# A nanobody against an ArsR family regulator

The target is an ArsR family transcriptional regulator from Pseudonocardiaceae: MDSGGHKRCVPLGQGMDPAEARRIAEIFKALSSPVRLELLRLLQLAPSGESCVCDLVDSVGLSQGTVSHHLRVLAEAGLVRGERRGTWGWYVAIPERLEEVGRLLGQPIGSM

The starting binder is a nanobody: QVQLQESGGGLVQAGGSLRLSCAASGSTSRFETMDWDRQAPGKQRELVATIDLMLGPNYADSVKGRFTISRDNAKNTVYLQMNSLKPEDTAVYYCNAQLFDDDDREYDYWGQGTQVTVSS

The predicted pose of the binder on its target:
Amino acid sequence: MDSGGHKRCVPLGQGMDPAEARRIAEIFKALSSPVRLELLRLLQLAPSGESCVCDLVDSVGLSQGTVSHHLRVLAEAGLVRGERRGTWGWYVAIPERLEEVGRLLGQPIGSM
Amino acid sequence: QVQLQESGGGLVQAGGSLRLSCAASGSTSRFETMDWDRQAPGKQRELVATIDLMLGPNYADSVKGRFTISRDNAKNTVYLQMNSLKPEDTAVYYCNAQLFDDDDREYDYWGQGTQVTVSS
Repeated sequence: MDSGGHKRCVPLGQGMDPAEARRIAEIFKALSSPVRLELLRLLQLAPSGESCVCDLVDSVGLSQGTVSHHLRVLAEAGLVRGERRGTWGWYVAIPERLEEVGRLLGQPIGSM
Repeated sequence: QVQLQESGGGLVQAGGSLRLSCAASGSTSRFETMDWDRQAPGKQRELVATIDLMLGPNYADSVKGRFTISRDNAKNTVYLQMNSLKPEDTAVYYCNAQLFDDDDREYDYWGQGTQVTVSS
């Protein structure tokens, strides 16, 4: 049936810049955790657009060190930003990075 | 392998000061959290101070204003400056550090402890 040969292939154009692909892959790596998804959602829902670590710890029921780790992974991917205010760290989600990923994966050519 | 070594303990009069150090060796420079815990005879171990890469220092109420935790990431070392010491601060002080790997697994390391004795 198949003669063992391939049909003639058309050369594909260049896909994604390797540096951009690595950056986007780091964002997906940061998002590949149920805890990090929950933390990001809580930050997006925060009434003032930001939340203190104490409230995040209480909400997810994990240790402060574990929450700190996940926030650091999110921050290194550019998905959140934090600052210390007195005793507590305060964090905000950075929606522009998520919008960038959504555009790459879910939008047809010519959309927007 | 990761090892934690405390130093700086000893005997001090009430009102005095001590500075504890904990040096980490055995690789990795990215401890997420470094803590000081203490355990007095006949009591449960309690957290005294914590310093976090993202969040900075936090303290037990019993030591706020008297103790200061700090870290030197270049030396992988955490410090506890203990001022205005009280007999109630007498305990074995333990260094603890938490490391996370690329799969979000937590690794918890403890030192052997250093004795702090505060005489009245």

The site combines a helical face, including Q64, G65, T66, S68, H69 and R72, with neighbouring strands bearing R84 and Y91. Numbering is sequential along each chain, with no antibody scheme. Each mutant is compared with its parent, the best design so far. All structures and effects here are computed, and none has been tested at the bench.

## The helical face

With F100K and E106Y in place, the binder is predicted to fall far behind the parent. In the parent's CDR3, F100 lies against the target's G65, T66 and H69, while E106 only grazes T66. The mutant has no reliable pose, and either substitution could be responsible.

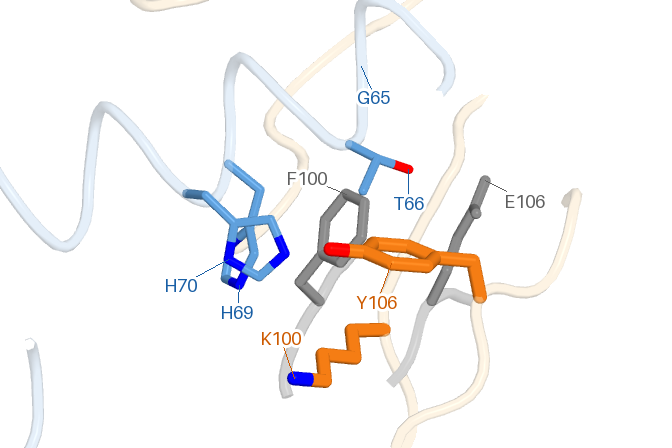
F100K and E106Y overlaid on the parent's pose near target G65, T66 and H69, with old side chains gray, new ones orange and target residues blue. Dashes in these pictures mark polar contacts in a single prediction; some don't hold up in repeat predictions, and the text doesn't count them.

D52L with D104N brings a large predicted loss, again without a convincing placement. The parent's D52 hydrogen-bonds to target S68; D104 forms a salt bridge with R36, hydrogen-bonds to H69 and rests on H70. Leucine cannot make that hydrogen bond and asparagine lacks the charge, but their costs cannot be separated.

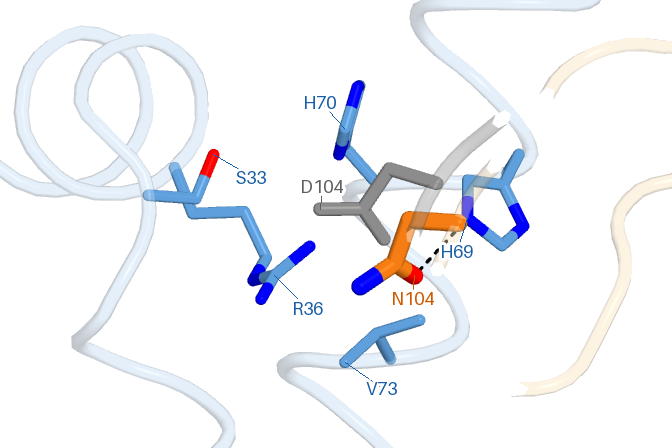
D104N beside target R36, H69 and H70.

Under E32D and M54L, modelled binding deteriorates. The parent's E32 reaches across target S68 and H69, hydrogen-bonding to the serine and pairing with R72, while M54 contacts R72 and Y91. Both replacements shorten the reach, which may matter, though the pose is too uncertain to tell.

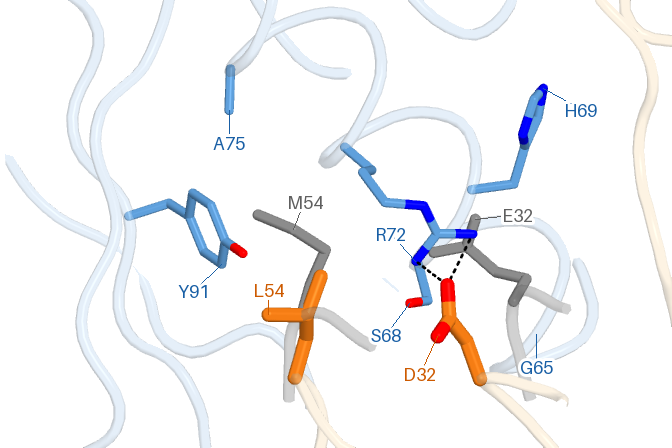
E32D and M54L near target S68, H69, R72 and Y91.

For F100L alone, we'd expect much weaker binding than the parent's. Leucine keeps the hydrophobicity, yet no dependable pose survives. Target G65 has no side chain and leaves a shallow patch beside H69, which a flat ring presumably covers better than a branched chain.

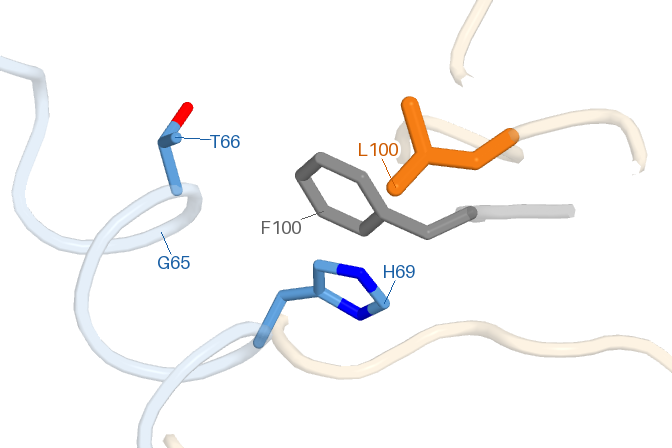
F100L superimposed on the parent's pose at target G65, T66 and H69.

Relative to the parent, the R30W, D52R and G56E mutant is expected to bind far worse. It gives up R30's salt bridge with target E76 and D52's hydrogen bond to S68, and adds a side chain where G56 skims R84. Crowding is plausible, but the docking is unresolved.

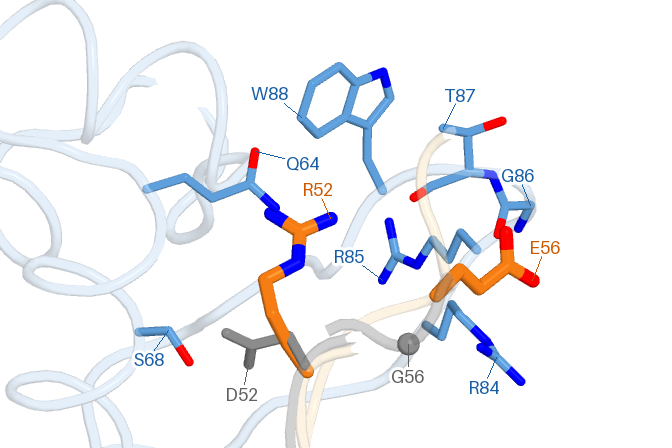
D52R and G56E laid over the parent's pose near target Q64, S68 and R84.

After F100R, predicted affinity drops sharply and the binder has no clear position. Arginine has a planar tip, but it brings positive charge close to target R72 and seems a poor stand-in for the ring on G65, T66 and H69.

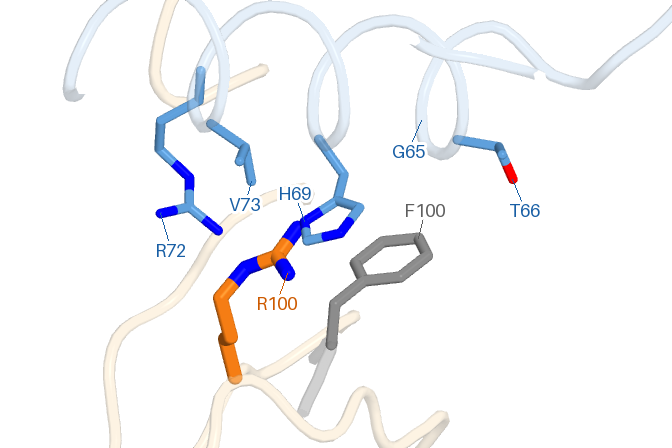
F100R placed in the parent's pose near target G65, H69 and R72.

## Around the edges of the site

With T50S, the binder is predicted to match the parent, which is retained. T50 only brushes target Q64, and serine makes no lasting contact, so the methyl group looks dispensable. Elsewhere, binder M54 meets S68 and D102 pairs with K29, to no net benefit.

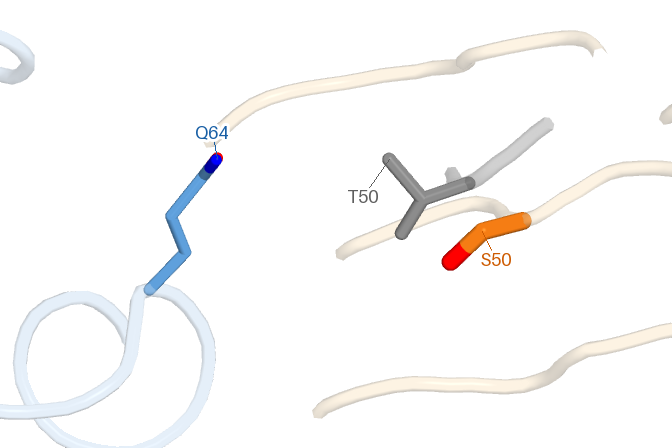
T50S beside target Q64.

G56K, P57A and F100M together give a large computed loss and no trustworthy pose. The parent's P57 rests on target R84, with G56 just alongside. Losing F100's ring fits the earlier results, though the CDR2 substitutions may contribute too.

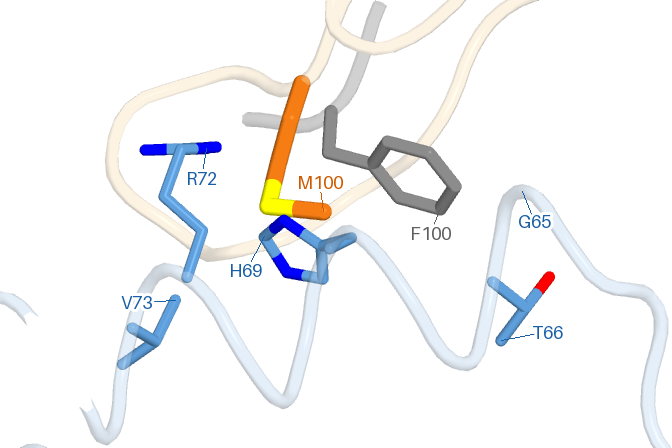
F100M overlaid on the parent's pose at target G65, T66 and H69.

With E32Y, modelled binding declines and the placement becomes doubtful. Tyrosine can hydrogen-bond, but it is bulkier and cannot replace glutamate's salt bridge with target R72. The position appears to suit a slender acid.

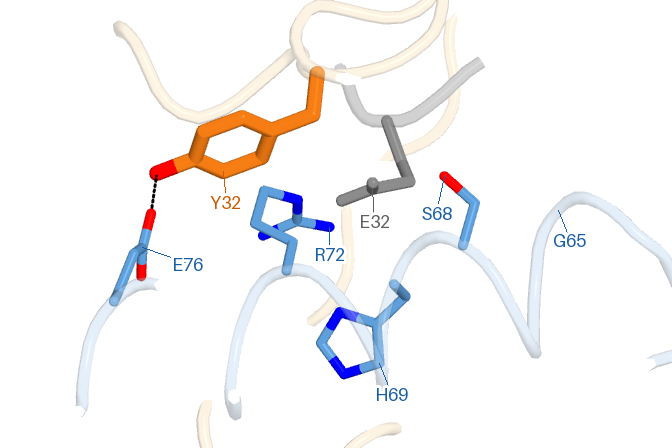
E32Y near target S68, H69 and R72.

## CDR2 between helix and strands

For R30H, L55I and G56V, we'd expect binding on par with the parent's, so the parent stays. H30 drops the contacts with target R72 and E76. Position 55 trades packing on V53, Q64 and S68 for a backbone hydrogen bond to R84, and V56 meets T87. Binder D52 lets go of S68, and M54 of R72 and Y91. Gains and losses apparently cancel.

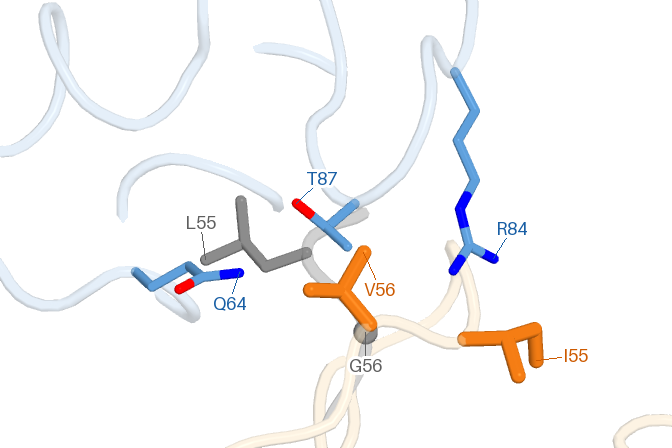
L55I and G56V near target Q64, R84 and T87, with the parent laid onto the mutant's pose.

Relative to the parent, the D52T and L55F mutant is predicted to bind better, and it becomes the new parent. T52 packs against target S68 where aspartate hydrogen-bonded. F55 keeps leucine's contacts with V53, Q64 and S68 and extends to V67 and L71. Binder M54 adds packing on S68 and L71 and a backbone hydrogen bond to S68, while E32 stops packing on R72. Fuller hydrophobic burial is a reasonable explanation, but neither substitution is tested alone.

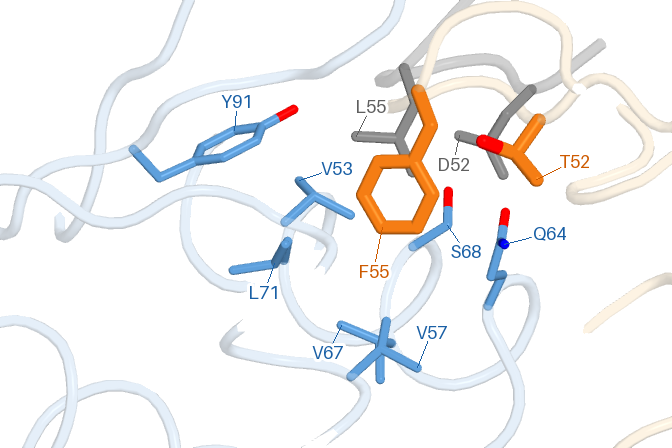
D52T and L55F among target V53, Q64, V67, S68 and L71.

After N58D and D101Y, the binder is predicted to lose affinity, and both are set aside. Before and after, position 58 only skirts target Q64, as position 101 does H69. Binder F55 even gains a backbone hydrogen bond to R84, and D102 a salt bridge with K29. The contacts do not explain the loss.

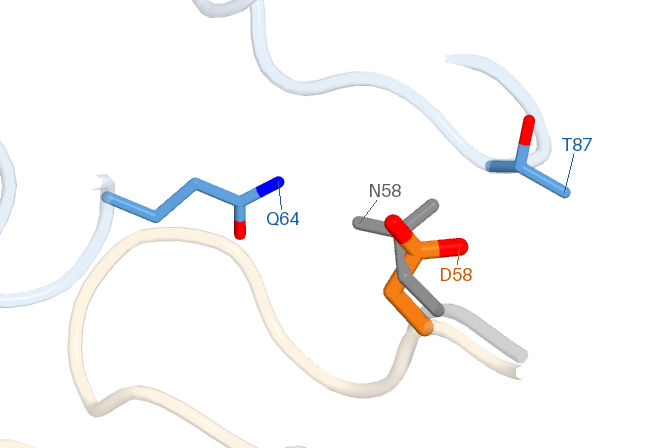
N58D near target Q64 and T87.

With L53P, the binder is predicted to outperform the parent and replaces it. Leucine lay against target R72, whereas proline scarcely reaches S68. The new contacts belong to its neighbours: T52 settles on Q64, and M54 leaves S68 and L71, hydrogen bond included, for the strand residues G82 and E83. Proline restricts the backbone, so I suspect it helps by shaping CDR2.

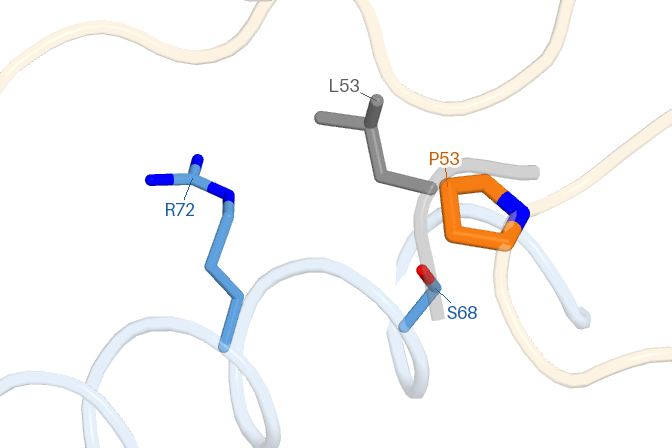
L53P beside target S68 and R72.

## The charged contacts and their neighbours

R30Q, T50S and N58D together give a predicted gain, and all are carried forward. Binder R30 paired with target E76 but also pressed against the like-charged R72; Q30 gives up the salt bridge and only grazes R72. S50 makes no lasting contact, and D58 just reaches Q64. Relief of repulsion is a plausible reason, though nothing isolates it.

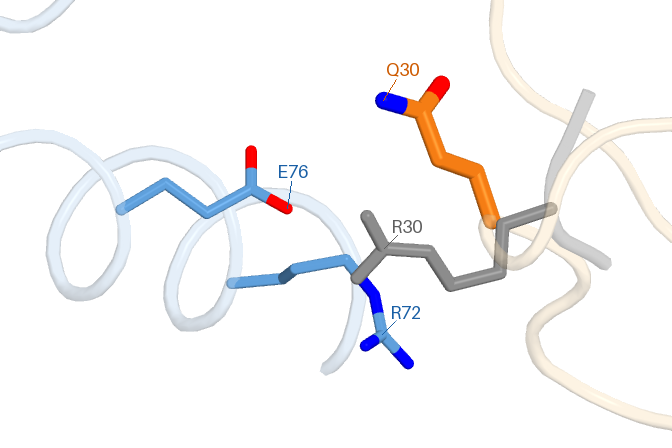
R30Q near target R72 and E76.

Under T52S, F100Y and D104E, modelled binding falls steeply and no pose is credible. Conservative as they look, these substitutions trim the side chain on target Q64, add a hydroxyl to the ring over G65 and lengthen the acid paired with R36. Any of them could upset a close fit.

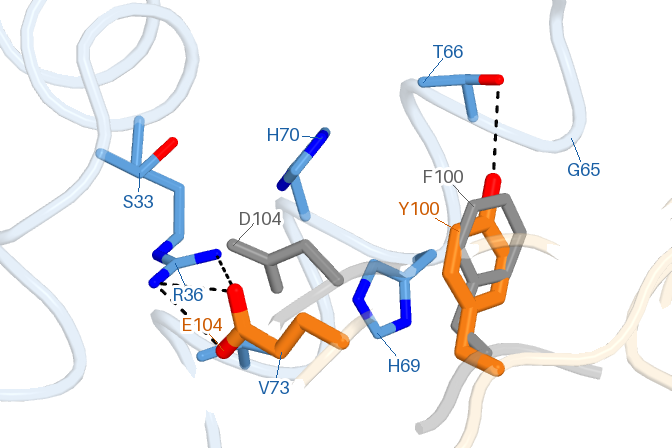
F100Y and D104E near target R36, G65, H69 and H70.

For E32D with D58N, we'd expect far weaker binding than the parent's. D32 keeps the salt bridge with target R72 and hydrogen-bonds to H69's backbone, but loses the packing on G65 and S68 and the hydrogen bond to S68. Position 58 still only brushes Q64. Binder T52 leaves Q64, and M54 shifts from G82 and E83 to S68 and R72. The shorter acid may pull the binder out of register, although D58N could share the responsibility.

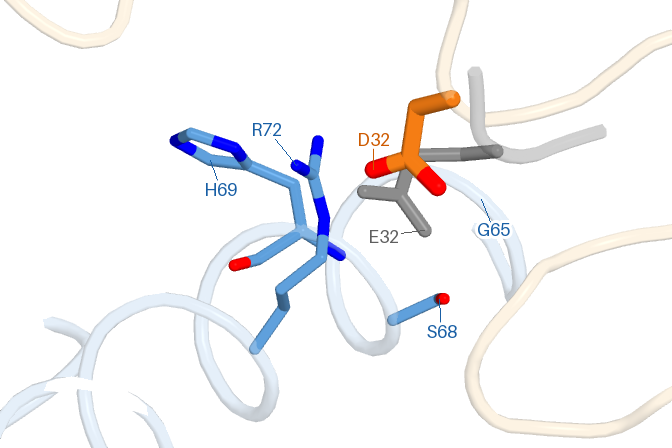
E32D beside target G65, S68, H69 and R72.

## What this target wants from a binder

The best design carries R30Q, T50S, D52T, L53P, L55F and N58D. It is predicted to bind far better than the start, with a confidently modelled interface.

Its sequence is: QVQLQESGGGLVQAGGSLRLSCAASGSTSQFETMDWDRQAPGKQRELVASITPMFGPDYADSVKGRFTISRDNAKNTVYLQMNSLKPEDTAVYYCNAQLFDDDDREYDYWGQGTQVTVSS

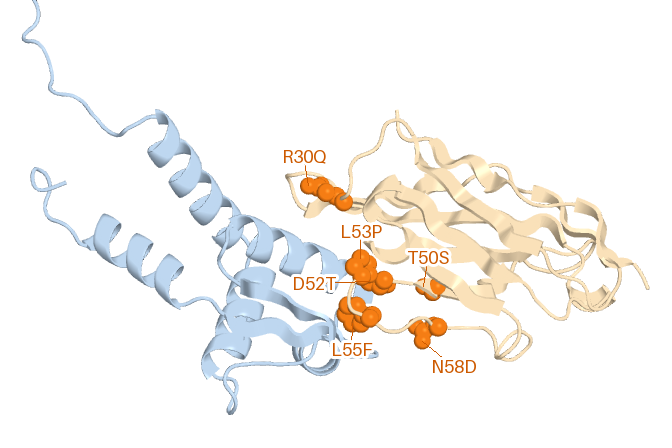
The final complex, with the target pale blue, the binder pale orange and side chains that differ from the start as orange spheres.

On the helical face, the predictions favor phenylalanine at binder position 100, over target G65, T66 and H69, flanked by acids: E32 reaching S68 and R72, and D104 engaging R36, H69 and H70. Binder Q98 also rests on G65.

In CDR2 they favor proline at 53, apparently for its shape, in a loop with threonine at 52 against target Q64 and phenylalanine at 55 against V53, V57, Q64, S68 and W88. Binder M54 lies along G82, E83, R84, G89 and Y91. Backbone hydrogen bonds tie M54 to target G89, F55 to R84 and G56 to T87.

The predictions argue against replacing F100, most clearly with leucine or arginine, and against tyrosine at 32. Shortening E32 or altering D104 also looks risky, although those substitutions only appear in combination. A neutral residue at binder position 30 may be preferable to a positive charge beside the target's R72.